Client: The target is the CobW C-terminal domain of the uncharacterized Mycobacterium tuberculosis protein MT0115.

Target sequence: VAIVEFSARRPFHPQRLHAAVDLLLDGVVRTRGRLWLANRPDQVMWLESAGGGLRVASAGKWLAAMAASEVAYVDLERRLFADLMWVYPFGDRHTAMTVLVCGADPTDIVNALNAAL

Starting nanobody: QVQLQESGGGLVQPGGSLRLSCAASGFTVSSYYMSWVRQAPGEGREWVSSISAGDGSTYYADSVKGRFTIARDNVKNTLYLLMDSLKSDDTAVYYCARLDTLEETISWGQGTQVTVSS

Here is the predicted structure of the unmutated complex.
Amino acid sequence: VAIVEFSARRPFHPQRLHAAVDLLLDGVVRTRGRLWLANRPDQVMWLESAGGGLRVASAGKWLAAMAASEVAYVDLERRLFADLMWVYPFGDRHTAMTVLVCGADPTDIVNALNAAL
Amino acid sequence: QVQLQESGGGLVQPGGSLRLSCAASGFTVSSYYMSWVRQAPGEGREWVSSISAGDGSTYYADSVKGRFTIARDNVKNTLYLLMDSLKSDDTAVYYCARLDTLEETISWGQGTQVTVSS
Repeated sequence: VAIVEFSARRPFHPQRLHAAVDLLLDGVVRTRGRLWLANRPDQVMWLESAGGGLRVASAGKWLAAMAASEVAYVDLERRLFADLMWVYPFGDRHTAMTVLVCGADPTDIVNALNAAL
Repeated sequence: QVQLQESGGGLVQPGGSLRLSCAASGFTVSSYYMSWVRQAPGEGREWVSSISAGDGSTYYADSVKGRFTIARDNVKNTLYLLMDSLKSDDTAVYYCARLDTLEETISWGQGTQVTVSS
């Protein structure tokens, strides 16, 4: 059993990510994380393993995608978090994933995710 | 358990230098986005510098660019802030912070006082 922690400050290409998902279903016990998708640059997408498959759903907006009036209602700790990791020009946009691997080669998982960027 | 302990602060004259250390336990410093944040008396917390997980890209607030350097030592599992050409405006409590990008949480140290005074 191995844990792969994958992070990126570039967006996933949605078509290539779909191809990588098939690899994430084989030899992988659990996947969970926050995704930045190129075709949905304003939305935080949450990926999670469930019942032999993967689910992707919106979990709100990146702060970089919010109007100033929207940011005013965001929790102070979340605003501070985004500010501390802010990188021009995409702001707080990022991917952070954890993949629990049992049977698959961790290097193959990392390569598939990198190929989808 | 995650722990961050800052040290290296003190009283220094303008133009002087200090090196702050943040000893980390319970996690590997190079695996996390790490930041220095300061708070002057009566003011809010101000971001100073960050170093990203993995490739180690560094970022600096405009107010400290060219004077401060963030670094990490993976053997000692320690984050550093090298401060040169200190000004009275740099007087503050300096905090080390670990950002967990998956959970979107911040772990803070207790802070170390830096005082720049003639």

Consultant: Every structure and outcome here comes from computational prediction, with nothing measured in an assay.

Client: Is binding gained or reduced by swapping the nanobody's Leu99 to Phe, in CDR3?

Consultant: Reduced, in the prediction. Leu99 rests against the target's helical Phe81, Leu84 and Met85. With Phe, no reliable complex emerges, so the ring may be too bulky for this hydrophobic patch.

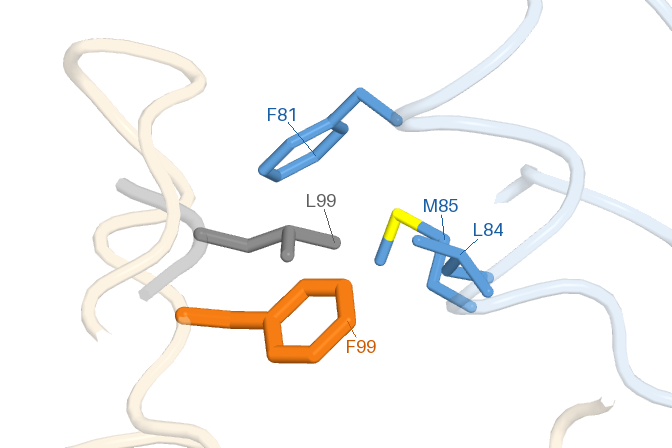
Leu99 to Phe, with the old side chain gray, the new one orange, and target Phe81, Leu84 and Met85 blue. Only one of the repeated predictions is pictured each time, with dashes for its possible hydrogen bonds; the discussion ignores those that don't recur across predictions.

Client: Is the candidate with Asp100 to Tyr, in CDR3, worse at binding than the parent?

Consultant: Yes, it is predicted to be worse. Asp100 only grazes target Phe81, and Tyr merely brushes that residue, Glu5 and Thr98. These faint contacts don't explain the loss.

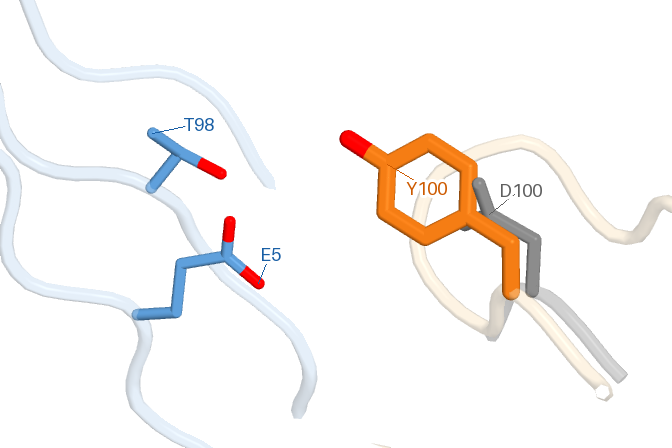
Asp100 to Tyr, with target Glu5 and Thr98.

Client: Is combining Ser30 to Gly in CDR1, Ser52 to Thr in CDR2 and Thr101 to Val in CDR3 an improvement or a regression?

Consultant: A predicted regression, so the starting design remains the parent. Neither serine has a steady target contact, while Thr101 touches target Phe81 and Met85 and makes a backbone hydrogen bond to Arg34. The candidate cannot be placed reliably, and no single swap can be blamed.

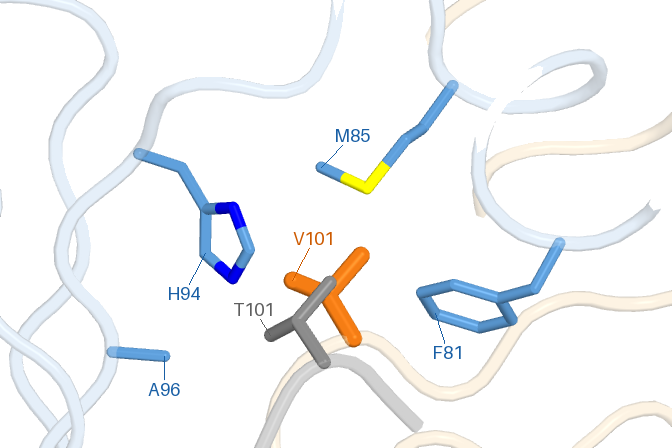
Thr101 to Val, with target Phe81, Met85, His94 and Ala96.

Client: Is binding impaired by Glu104 to Tyr, in CDR3?

Consultant: Not at all; predicted binding is enhanced, and this becomes the parent. Tyr keeps the glutamate's contacts with target Arg34 and Phe81 and adds His94. An aromatic ring plausibly suits the flat faces of those side chains.

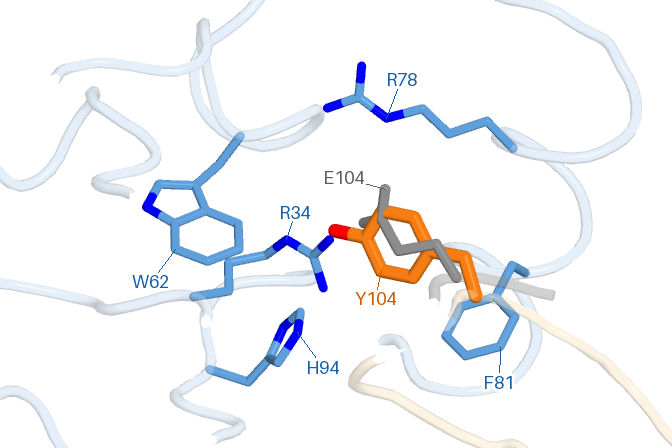
Glu104 to Tyr, with target Arg34, Trp62, Arg78, Phe81 and His94.

Client: Any binding benefit from Ala53 to Pro, in CDR2?

Consultant: No predicted benefit, no harm, so the parent stays. Pro sits against target Ser7, which Ala only skims. Losses elsewhere may offset that: binder Thr101 leaves target Met85, and binder Glu103 loses its salt bridge to target Arg32.

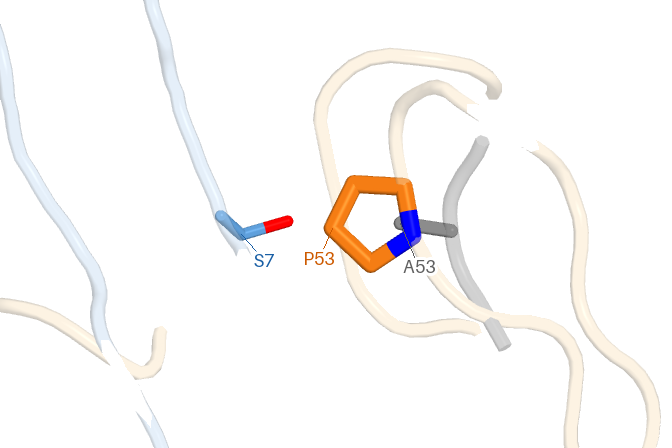
Ala53 to Pro, with target Ser7.

Client: Is binding gained or reduced with Thr101 to Ser, in CDR3?

Consultant: Gained, by prediction, and the swap is kept. Ser retains the backbone hydrogen bond to target Arg34 and still bonds to His94, now nestling against it instead of Phe81 and Met85. Binder Ile106 gains contacts with target Glu77 and Leu84, though binder Tyr104 leaves His94. Shedding a methyl group may let the loop settle better.

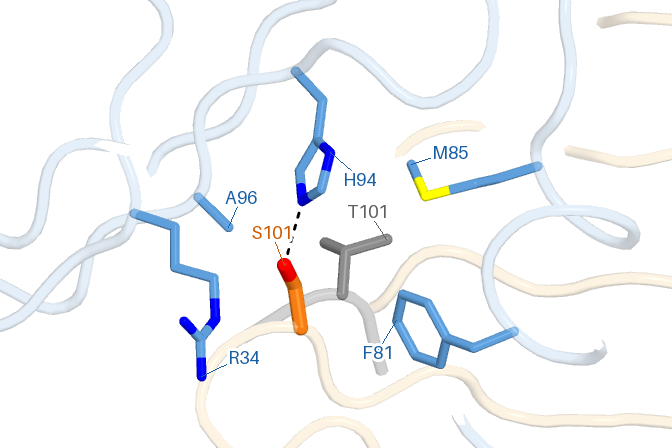
Thr101 to Ser, with target Arg34, Phe81, Met85 and His94.

Client: Is the candidate with Ala53 to Ser in CDR2, plus Leu99 to Ala and Thr105 to Ser in CDR3, worse than the parent?

Consultant: Yes, its predicted binding is far worse. Ser53 adds hydrogen bonds to target Ser7, and position 105 stays marginal. But Ala99 and framework Trp47 lose contact with target Leu84, as does binder Ser50. Lost hydrophobic packing is a plausible cause, though the swaps aren't separated.

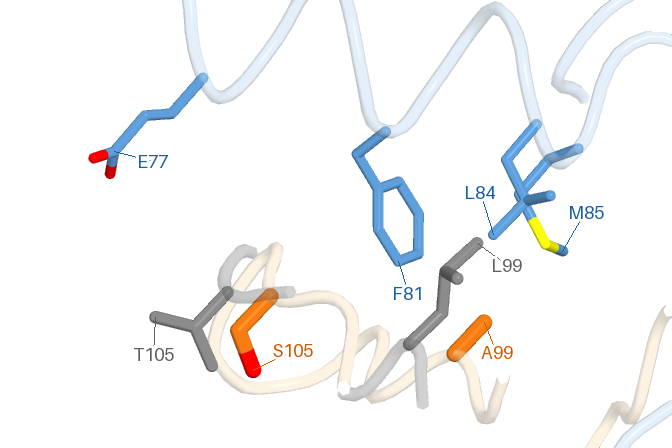
Leu99 to Ala and Thr105 to Ser, with target Glu77, Phe81, Leu84 and Met85.

Client: Are Ser30 to Gly and Tyr33 to Met in CDR1, together with Ala53 to Pro, an improvement or a regression?

Consultant: A computed improvement, and all three carry forward. Position 30 still has no steady contact. Met33 keeps the tyrosine's contact with target Met85 but drops its hydrogen bond to Arg9. Pro53 trades a backbone hydrogen bond to target Ser7 for packing, and binder Ser50 loses its bond to target Leu84. The contacts don't clearly explain the gain, and no swap earns sole credit.

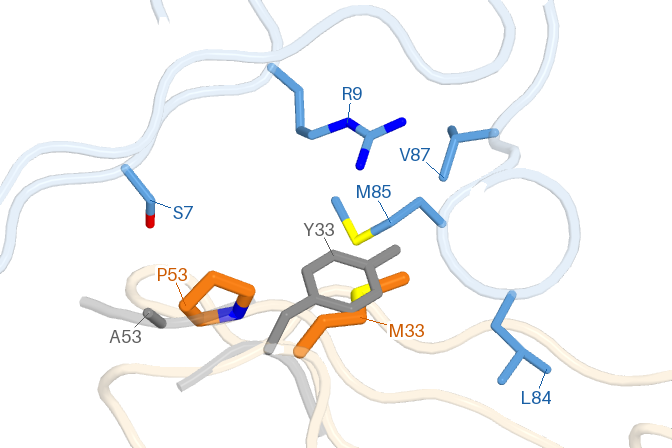
Tyr33 to Met and Ala53 to Pro, with target Ser7, Arg9, Leu84 and Met85.

Client: Is binding impaired by Leu102 to Trp, in CDR3?

Consultant: Yes, severely, in the prediction. Leu102 lies against the target's strands at Arg32, Gly33, Trp46 and Ala96, with a backbone hydrogen bond to Arg34. Trp yields no dependable arrangement, suggesting that its large, rigid rings don't fit there.

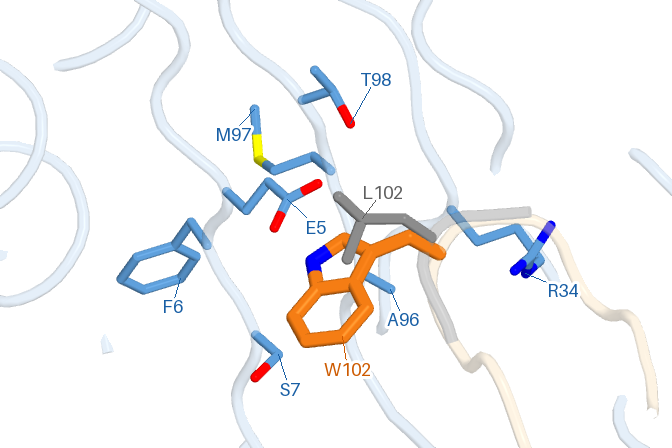
Leu102 to Trp, with the old binder overlaid on the new pose, near target Glu5, Arg34, Ala96 and Thr98.

Client: Any binding benefit from Pro53 to Ser, in CDR2?

Consultant: None. It's a large predicted liability. Pro53 leans on target Ser7, and with the swap the nanobody's placement becomes uncertain. Since Ala matches Pro in an earlier parent, a small nonpolar residue may matter more than the ring itself.

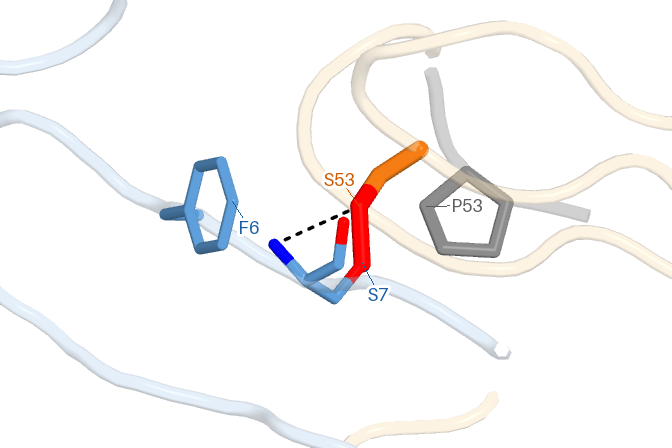
Pro53 to Ser, with target Phe6 and Ser7.

Client: Is binding gained or reduced with Met33 to Arg in CDR1, plus Leu99 to Ala and Leu102 to Ile in CDR3?

Consultant: Reduced, as modelled. Arg33 still touches target Met85 and bonds to the Leu84 backbone, but brings positive charge near Arg9. Ala99 keeps target Phe81 while losing Leu84 and Met85. Ile102 exchanges target Gly33 for Met97 and Thr98. Repulsion, lost packing and altered shape could each contribute.

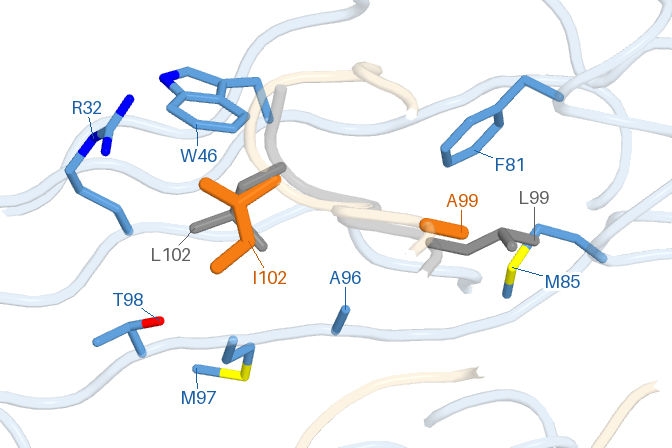
Leu102 to Ile and Leu99 to Ala, with target Arg32, Trp46, Phe81, Met85 and Met97.

Client: Is the candidate with Ser101 to Ile, in CDR3, worse at binding than the parent?

Consultant: Yes, it is expected to be far worse. Ile touches target Phe81 and His94 but lacks serine's hydrogen bond to His94. Neighbouring binder Leu102 also loses its contact with target Arg32 and its backbone bond to Arg34. A bulky, branched residue probably displaces the loop.

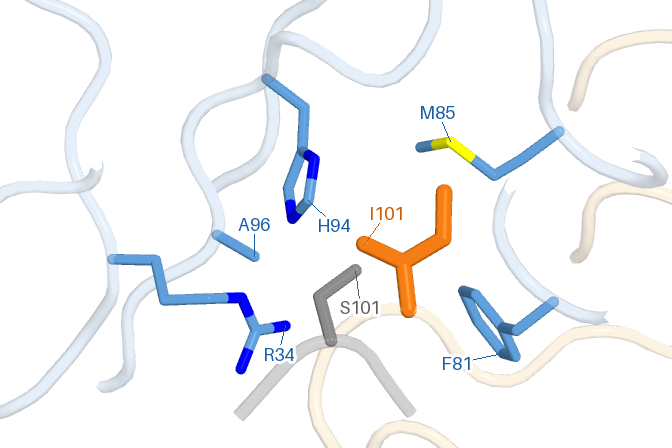
Ser101 to Ile, with target Arg34, Phe81 and His94.

Client: Within CDR3, is combining Leu99 to Phe, Asp100 to Ile and Leu102 to Tyr an improvement or a regression?

Consultant: A large predicted regression. The parent's two leucines cover the target's helical patch and strands, while Asp100 hardly participates. The candidate has no trustworthy placement. Crowding would fit the earlier aromatic swaps at 99 and 102, but each swap's share is unknown.

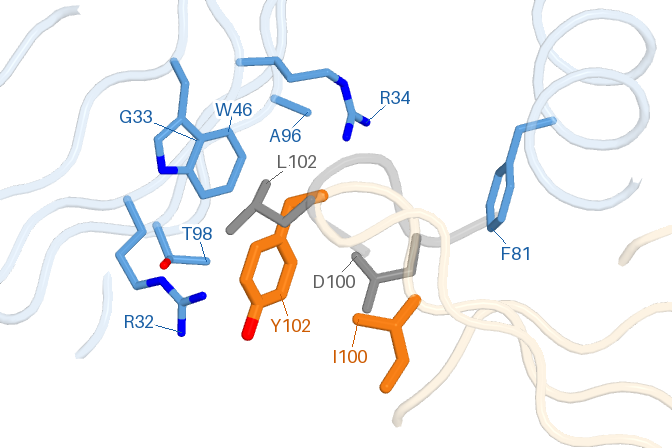
Leu102 to Tyr and Asp100 to Ile, with target Arg32, Arg34, Trp46 and Phe81.

Client: Is binding impaired by Leu102 to Val, in CDR3?

Consultant: Yes, predicted binding is impaired, and the parent stays. Val preserves the backbone bond to target Arg34 and most of the packing but, like Ile, loses Gly33 and picks up Met97. Branching next to the backbone seems to suit this site less than leucine's shape.

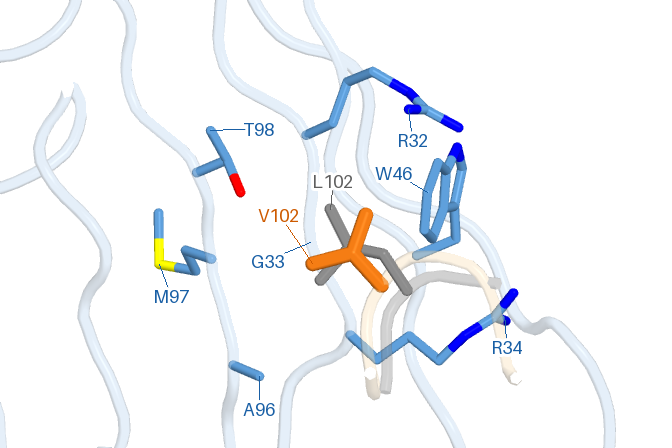
Leu102 to Val, with target Arg32, Gly33, Arg34, Trp46 and Met97.

Client: Which design is best overall?

Consultant: The one carrying Ser30 to Gly, Tyr33 to Met, Ala53 to Pro, Thr101 to Ser and Glu104 to Tyr. Its interface is confidently modelled, and its predicted binding is far better than the starting design's.

Final sequence: QVQLQESGGGLVQPGGSLRLSCAASGFTVGSYMMSWVRQAPGEGREWVSSISPGDGSTYYADSVKGRFTIARDNVKNTLYLLMDSLKSDDTAVYYCARLDSLEYTISWGQGTQVTVSS

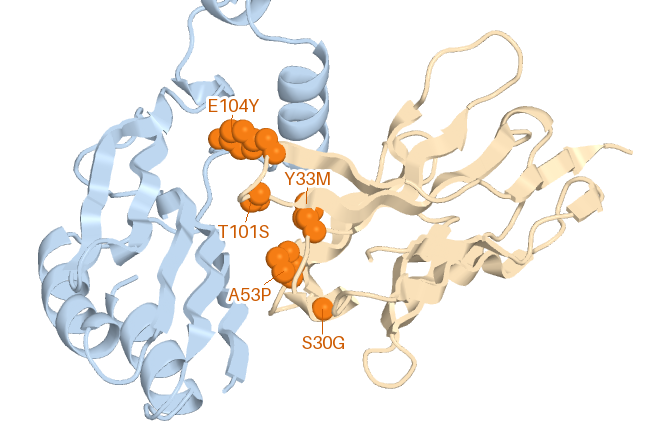
The final complex, with the target pale blue, the binder pale orange and the changed side chains as orange spheres.

Client: What does this target want from a binder?

Consultant: The predictions favor hydrophobic cover for the target's helical Leu80, Phe81, Leu84 and Met85, supplied by binder Leu99, Ile106 and Met33 with framework Trp47 and Trp108. On the target's strands they favor binder Leu102, beside a Glu103 that pairs with target Arg32. They also favor small, polar Ser101 against target His94, backbone bonds from binder 101 and 102 to target Arg34, and aromatic Tyr104, which in the final design meets target Arg34, Arg78 and Phe81. Facing target Ser7, a small nonpolar residue such as Pro53 appears suitable.

They disfavor aromatics at binder 99 and 102, Val at 102, Tyr at 100, Ile at 101 and Ser at 53. Ala at 99 and positive charge at 33 also look unhelpful, though that evidence comes only from combined swaps.